The target was a NifU-like protein from Mycoplasmatota, possibly a single domain of it.

Target sequence: MNYSNALIRRQIIIDYYQNPKNFIKEPISDPNYKVIKTKSDSCADQFDLYLLIKDDLLVDLKFSGSGCIISQTTFDFLSKYLINKKLDEVKKLLSAYLEFIFKDVKNPLLAEEFDIFSSVHMQSNRIICATINAKALNEYLTKE

Starting binder sequence: NKKRFLRNMDIKLARAVRERGGRLSEADARALFFEMLRGLKRQGIPMPVSEAFSIFRKMVDHIEAQ

The predicted pose of the binder on its target:
């Protein structure tokens, strides 16, 4: 029995949606947080990302806004693996995640639990939702 | 508490594996996992579903390897 089992996957996604970890209702106003605004011309999803970076370490990552269950749950799930990582490792994890979502390419950097999203690549609208926040973060970190 | 719940779950899984000749079918494992989730909720033990699944798989793998 594995994470790609449809009933197991559904239960895990529902749990993330109902009990978010890094998705927050109120904006962060602390000036030490970098704010990245995300917006897609392809859907109504709209988020702000809040990054706390100290000594090349992603100390904290939060986000707020509105979007579909896939956009909220994928980034909340992903953020668990990005927090407390060096920025070069964060970029490697983001690249591996985006390749997995677009092409279903497995990567040893990704924990087995990422398999809860293995079916997303089959639906173009889900790909957009699953990548909006990760792409925005990756673009920001690549410019820096 | 959480430790006692997990110990009791381990005993239940060991019995279930033994009664089925040393291995759980996919359907039996799924049913027992959802029973574990209901038990956690009933006893008010906070545990993310992904964590519960990781623990459940480790217990079953260990029992079946014996």
């Amino acid at each position: 029995m594995n994470y790609s089992n449809a009933l197991i996957r559904r239960q895990i996604i529902i749990d993330y949606y109902q009990n978010p970890k890094n998705f927050i209702k109120e904006p962060i106003s602390d000036p030490n947080y970098k704010v990245i605004k995300t917006k897609s011309d392809s859907c109504a999803d709209q988020f702000d990302l809040y990054l706390l970076i100290k000594d090349d370490l992603l100390v904290d990552l939060k986000f707020s806004g509105s979007g579909c269950i896939i956009s909220q749950t994928t980034f909340d799930f992903l953020s668990k693996y990005l927090i407390n990582k060096k920025l070069d490792e964060v970029k490697k994890l983001l690249s591996a995640y985006l390749e997995f979502i677009f092409k279903d390419v497995k990567n040893p950097l990704l924990a087995e639990e990422f398999d809860i999203f293995s079916s997303v690549h089959m639906q173009s609208n889900r790909i957009i939702c699953a990548t909006i926040n990760a792409k925005a973060l990756n673009e920001y970190l690549t410019k820096e | 508490n959480k430790k006692r719940f997990l110990r009791n779950m381990d005993i239940k899984l060991a019995r279930a594996v033994r009664e089925r000749g040393g291995r759980l079918s996919e359907a039996d494992a799924r049913a027992l996992f959802f029973e574990m989730l209901r038990g956690l909720k009933r006893q008010g033990i906070p545990m993310p579903v992904s964590e519960a699944f990781s623990i459940f798989r480790k217990m079953v793998d260990h029992i079946e390897a014996q």

All structures and binding effects described here were predicted by computation, and none was measured in a laboratory.

The first candidate changed the binder's arginine 57 to methionine. Arg57, in helix 3, had formed a salt bridge with the target's Glu112. The prediction was a large regression from the starting design, with no reliable placement on the target. Methionine is uncharged, so the lost ion pair was a plausible cause.

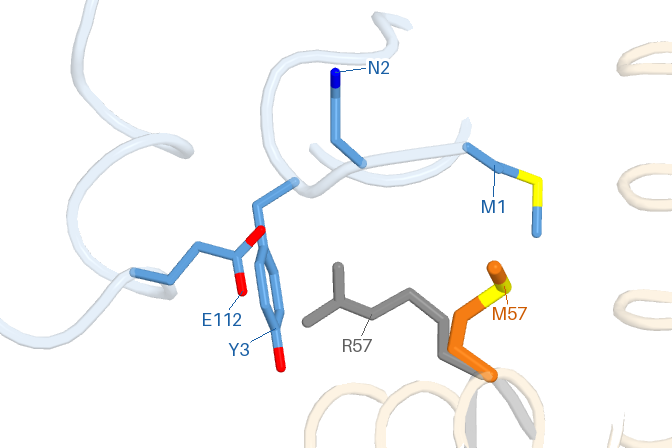
Arginine 57 to methionine, overlaid on the earlier pose near target Met1, Asn2, Tyr3 and Glu112, with the old side chain gray, the new one orange and target residues blue. These views use one predicted model apiece and draw its polar contacts as dashes; a bond that most other predictions lack is treated as absent in the text.

The next candidate paired phenylalanine 33 to methionine with phenylalanine 56 to asparagine. Both rings had rested against the target's Met1, and Phe33, in helix 2, also touched its Ile8. Together they produced much weaker predicted binding and an uncertain pose. Losing aromatic surface may have loosened the hydrophobic cradle around Met1.

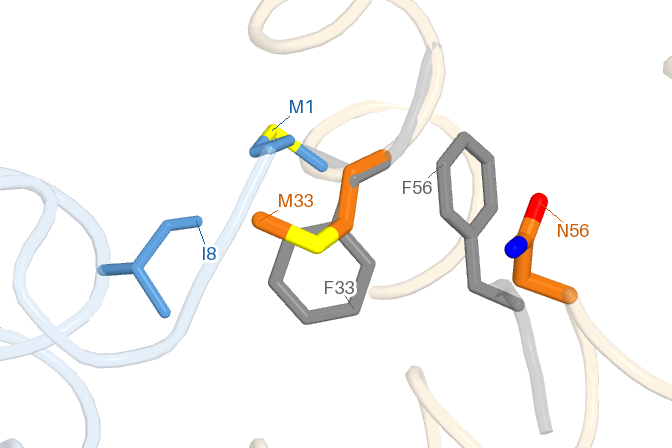
Phenylalanine 33 to methionine and phenylalanine 56 to asparagine, overlaid on the earlier pose beside target Met1 and Ile8.

Phenylalanine 56 to methionine altered only the helix 3 ring that lay against target Met1. This was likely a setback, and the complex could not be modelled with confidence. A flexible chain perhaps supported Met1 less well than the ring in this setting.

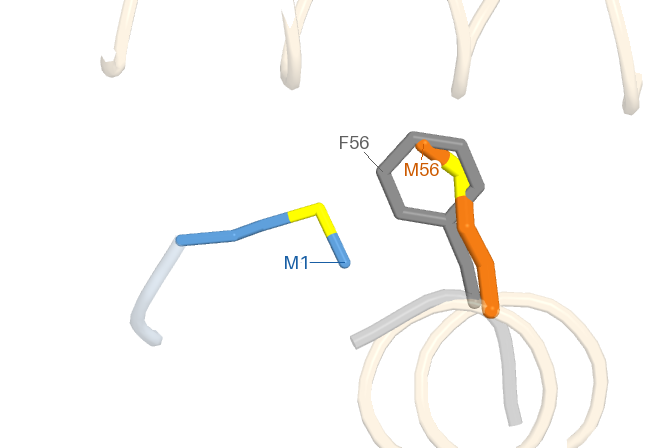
Phenylalanine 56 to methionine beside target Met1.

Alanine 29 to valine enlarged a helix 2 residue that had only grazed target Met1. Against the working design, still the starting sequence, it was a large predicted regression with no dependable pose. The branched side chain may have crowded Met1.

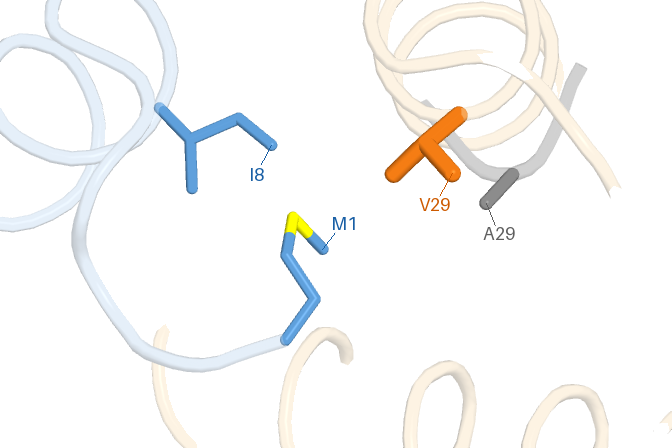
Alanine 29 to valine near target Met1 and Ile8.

Arginine 30 to tyrosine came with phenylalanine 56 to leucine. Arg30, in helix 2, had lain along the target's Met1 and Leu7, and Phe56 against Met1. The pair gave far weaker computed binding. No clear arrangement emerged, and the two mutations' effects could not be separated.

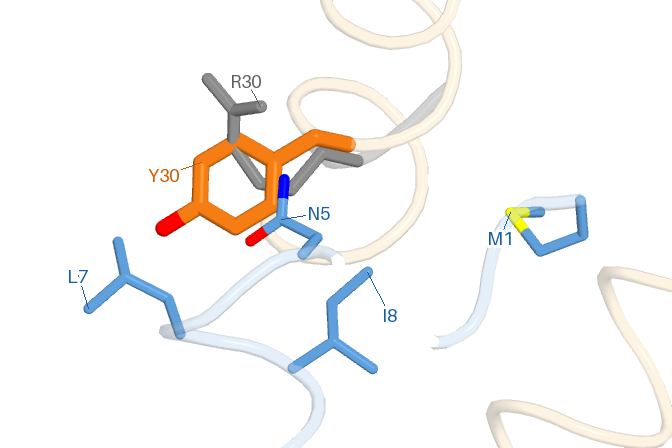
Arginine 30 to tyrosine near target Met1, Asn5, Leu7 and Ile8.

Serine 50 to glutamate replaced a helix 3 residue that touched target Ile12 and hydrogen-bonded to Glu113. It was likely a major setback, and the binder's position became uncertain. The new negative charge probably suited neither acidic Glu113 nor nonpolar Ile12.

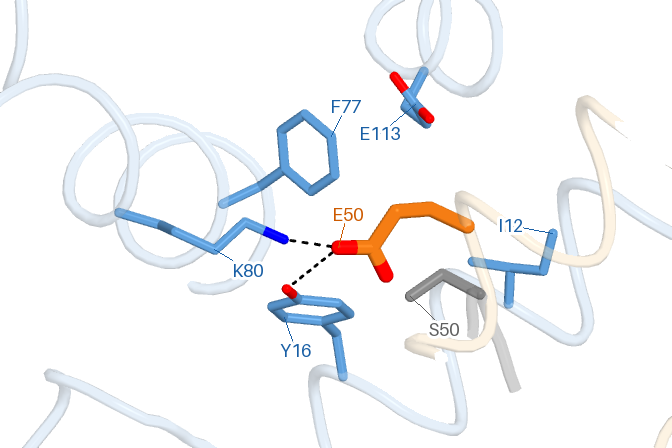
Serine 50 to glutamate among target Ile12, Tyr16, Phe77, Lys80 and Glu113.

Alanine 29 to tyrosine put a ring where a methyl group had brushed target Met1. The prediction was a regression, without a trustworthy pose. Crowding was again plausible, although tyrosine cost less than the smaller valine, so size alone was not the explanation.

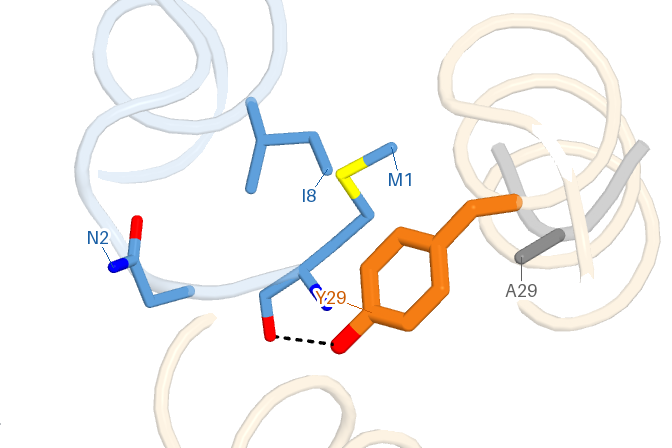
Alanine 29 to tyrosine near target Met1, Asn2 and Ile8.

Phenylalanine 53 to tyrosine added a hydroxyl to the helix 3 ring nestled among the target's Met1, Asn2, Tyr3 and Ile8. It produced much weaker predicted binding and no settled placement. The site apparently needed a snug, wholly nonpolar ring.

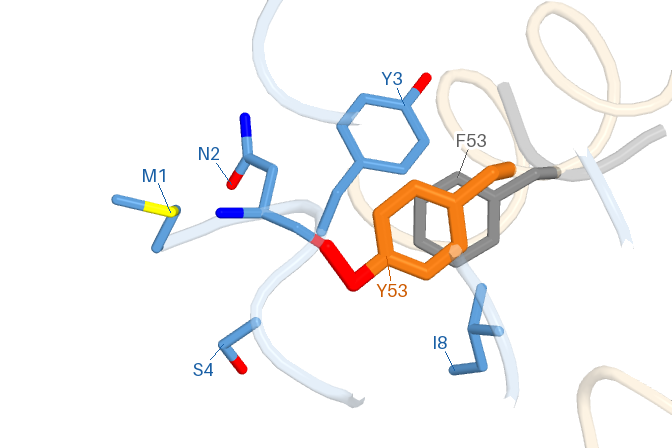
Phenylalanine 53 to tyrosine among target Met1, Asn2, Tyr3, Ser4 and Ile8.

Another candidate combined alanine 29 to proline with phenylalanine 34 to arginine. Ala29 had skimmed target Met1, while Phe34, also in helix 2, covered Ile8 and Gln11. This was likely a severe setback, with the docking unresolved. Proline could have distorted the helix, or arginine could have put charge on a hydrophobic patch.

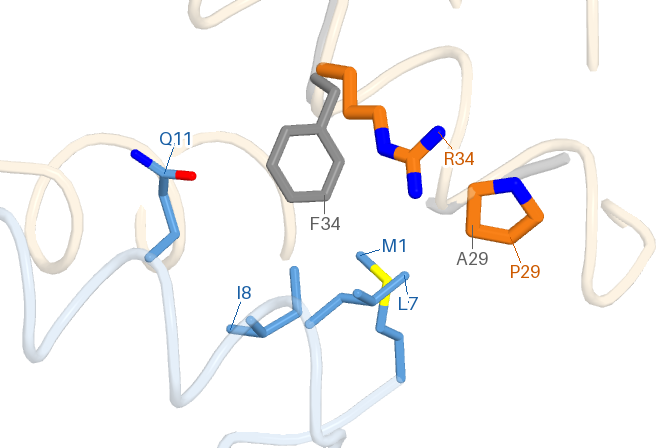
Phenylalanine 34 to arginine and alanine 29 to proline, overlaid on the earlier pose near target Met1, Leu7, Ile8 and Gln11.

Glutamate 26 to histidine changed a helix 2 residue that leaned on target Met1 and hydrogen-bonded to its backbone. The computed result was a large regression, lacking a credible pose. Histidine was probably a poor substitute for the carboxylate as a hydrogen-bond acceptor.

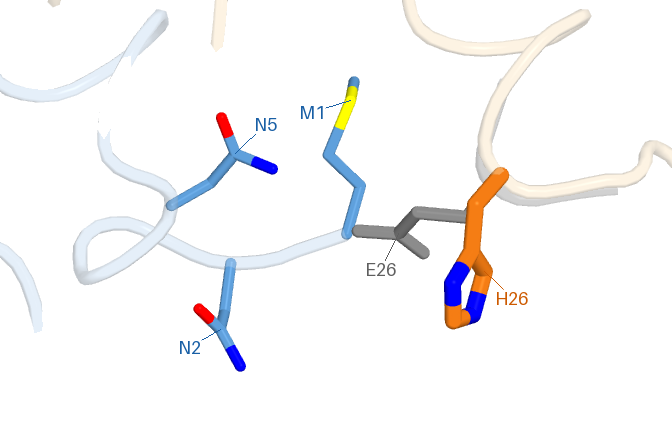
Glutamate 26 to histidine, overlaid on the earlier pose near target Met1, Asn2 and Asn5.

Arginine 30 to valine shortened the side chain lying along target Met1 and Leu7. It produced tighter predicted binding and became the working design. Val30 kept the Met1 contact but not Leu7, and the binder's Phe34 slipped off Ile8. Those losses did not explain the gain, though a compact, uncharged residue may have suited this nonpolar patch.

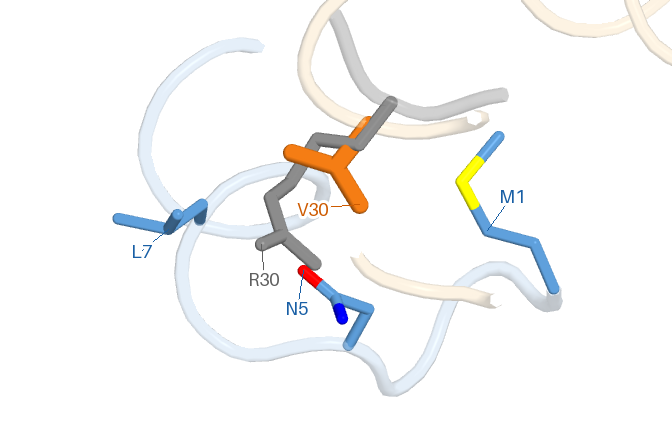
Arginine 30 to valine near target Met1, Asn5 and Leu7.

On that background, glutamate 26 to methionine was joined by phenylalanine 34 to leucine. Glu26 now hydrogen-bonded to target Asn5, and Phe34 sat against Leu7 and Gln11. The pair was likely a major setback, leaving the pose in doubt. Either the lost polar group or the smaller hydrophobic surface could have been responsible.

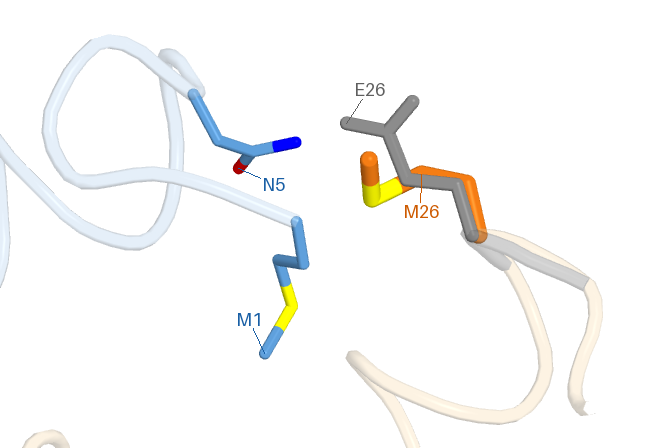
Glutamate 26 to methionine, overlaid on the earlier pose near target Met1 and Asn5.

Phenylalanine 53 to glutamine removed the ring from among target Met1, Asn2, Tyr3 and Ile8. The prediction fell far below the working design, with no reliable complex. As with tyrosine, a polar group seemed unwelcome here.

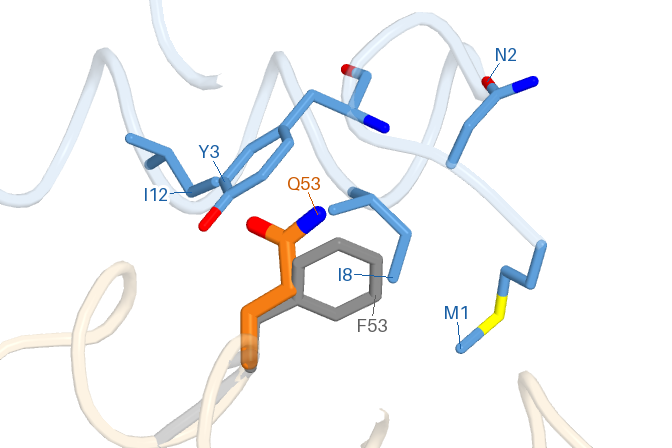
Phenylalanine 53 to glutamine, overlaid on the earlier pose among target Met1, Asn2, Tyr3, Ile8 and Ile12.

The next candidate combined serine 50 to isoleucine with phenylalanine 56 to methionine. Ser50 had touched target Ile12 and hydrogen-bonded to Glu113, and Phe56 had supported Met1. The result was tighter predicted binding, and both mutations joined Val30 in the working design.

Ile50 gave up the hydrogen bond but reached across the target's Ile12, Tyr16, Phe77, Glu113 and Ile116, while Met56 still touched Met1. The binder's Val30 shifted from Met1 to Ile8, and its Arg57 came to rest on Met1. Filling a largely hydrophobic hollow was a plausible benefit, consistent with glutamate's poor showing at position 50. Met56 alone had been unfavorable, but on a different background, and Ile50 was never tested alone, so the gain belonged to the pair.

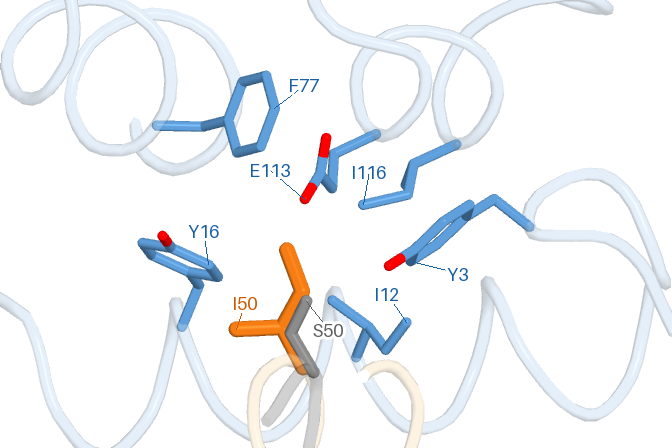
Serine 50 to isoleucine among target Tyr3, Ile12, Tyr16, Phe77, Glu113 and Ile116.

Valine 49 to arginine altered a helix 3 residue that sat against the target's Gln11, Ile12 and Asp15, with a backbone hydrogen bond to Asp15. It was likely a large setback, and no convincing pose remained. Although arginine could in principle pair with Asp15, it was probably too long and polar for this close fit.

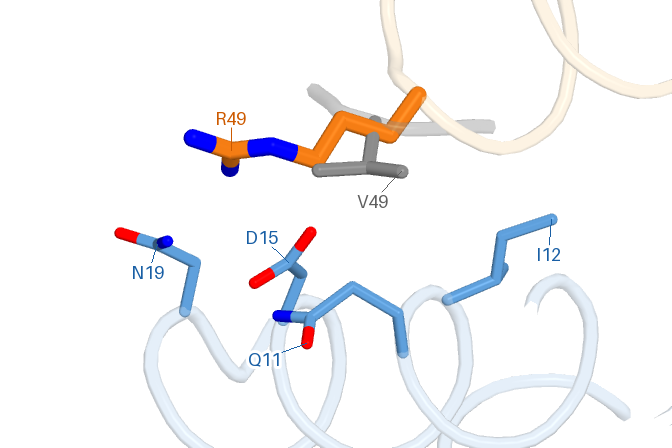
Valine 49 to arginine near target Gln11, Ile12, Asp15 and Asn19.

Glutamate 26 to glutamine was tried with phenylalanine 53 to glycine. Glu26 had bonded to target Asn5, and Phe53 had filled the space among Met1, Asn2, Tyr3 and Ile8. The prediction was a steep regression with an undetermined pose. Glycine presumably left a cavity, but the lost charge at position 26 may also have mattered.

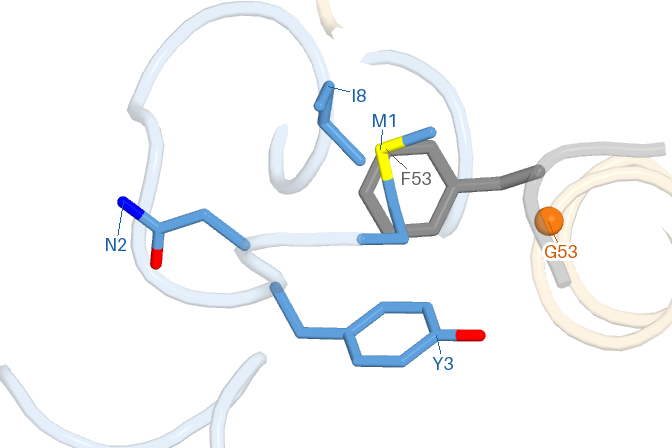
Phenylalanine 53 to glycine among target Met1, Asn2, Tyr3 and Ile8.

Alanine 29 to serine accompanied arginine 57 to tyrosine. Ala29 now pressed on target Met1, while Arg57 touched Met1 and Tyr3, hydrogen-bonded to the Met1 backbone and formed its salt bridge with Glu112. The pair produced far weaker predicted binding.

Ser29 still met Met1, and Tyr57 contacted Met1, Tyr3 and Glu112, hydrogen-bonding to the last. The binder also gained a hydrogen bond from Ser54 to Tyr3 and a contact from Val60 to Met1. These apparently did not offset losing the salt bridge and backbone bond, which echoed methionine at position 57, though serine may have shared the blame.

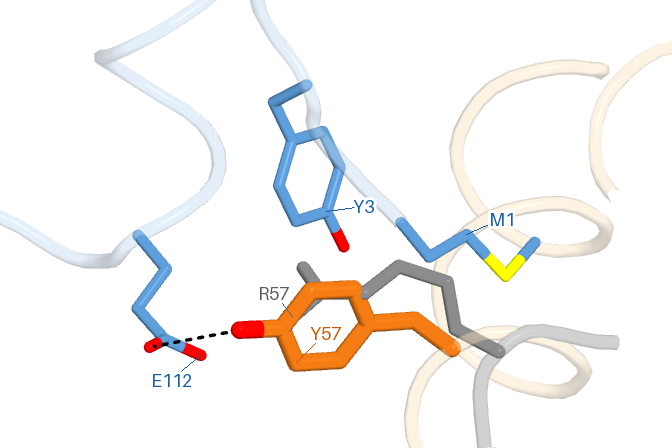
Arginine 57 to tyrosine near target Met1, Tyr3 and Glu112.

Alanine 29 to glycine removed the methyl group pressing on target Met1. This was likely an improvement and was carried into the working design. Gly29 made only glancing contact with Met1. Since every larger replacement had appeared in a poorer candidate, extra room for Met1 seemed to outweigh glycine's usual cost in a helix.

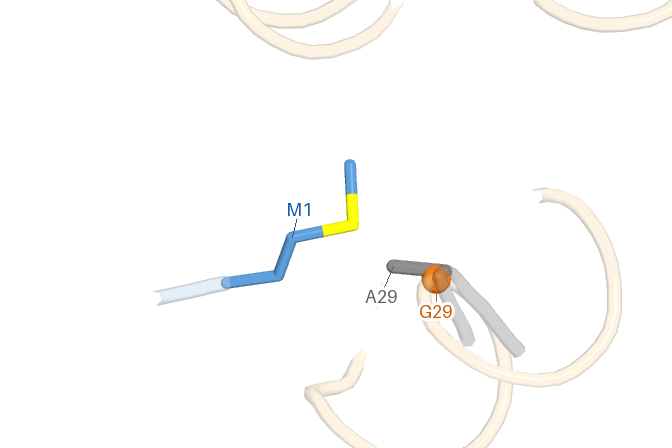
Alanine 29 to glycine beside target Met1.

Phenylalanine 34 to methionine was combined with serine 54 to lysine. Phe34 had covered target Leu7 and Gln11, and Ser54, in helix 3, had only brushed Tyr3. The prediction showed essentially no change, and the working design was retained.

Met34 kept the same partners. Lys54 formed a salt bridge with the target's Glu113 but also approached its like-charged Lys80. The binder's Ile50 lost Tyr16, and its Arg57 lost the bond to the Met1 backbone. Gains and losses may have cancelled.

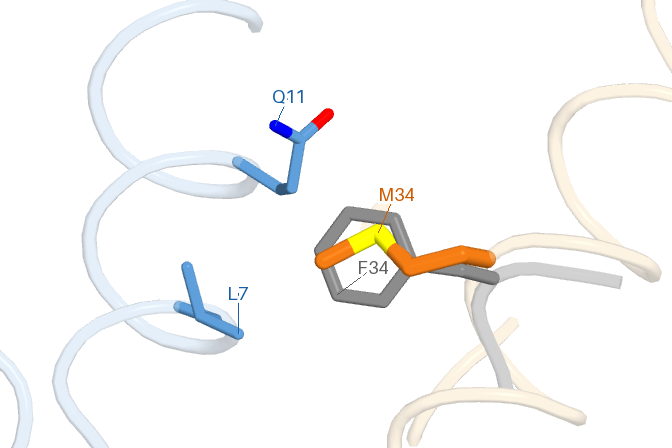
Phenylalanine 34 to methionine near target Leu7 and Gln11.

The best design carried alanine 29 to glycine, arginine 30 to valine, serine 50 to isoleucine and phenylalanine 56 to methionine. It was predicted to bind far better than the start, with a confidently modelled interface.

Final binder sequence: NKKRFLRNMDIKLARAVRERGGRLSEADGVALFFEMLRGLKRQGIPMPVIEAFSIMRKMVDHIEAQ

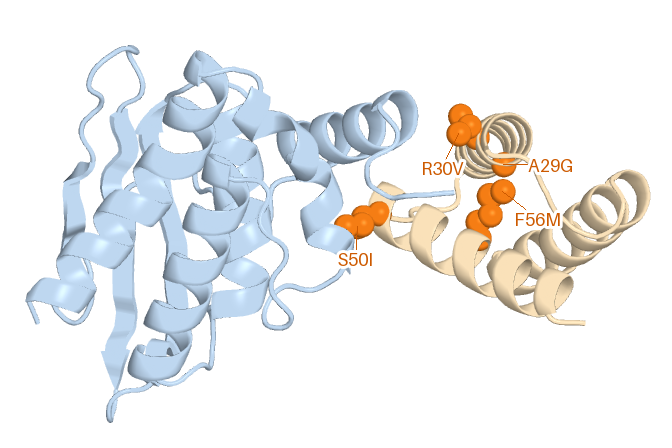
The final complex, with the target pale blue, the binder pale orange and side chains that differ from the start shown as orange spheres.

The predictions favored a binder that enclosed the target's Met1 and laid nonpolar side chains along its adjoining helix. Around Met1, that meant phenylalanine at binder position 53, Met56 alongside (favorable only in company with Ile50) and room left by Gly29. Along the helix, Val30 and Phe33 covered target Ile8, Phe34 covered Leu7 and Gln11, and Leu37 added to the Gln11 contact. Compact Val49 fitted against Gln11, Ile12 and Asp15, and Ile50 filled the hollow by Ile12, Tyr16 and Phe77. The favored polar anchors were the binder's Glu26, bonding to the Met1 backbone and Asn5, and its Arg57, bonding to the same backbone and pairing with Glu112.

The predictions argued against replacing either anchor, enlarging position 29, making position 53 polar, or placing arginine at 49 or glutamate at 50.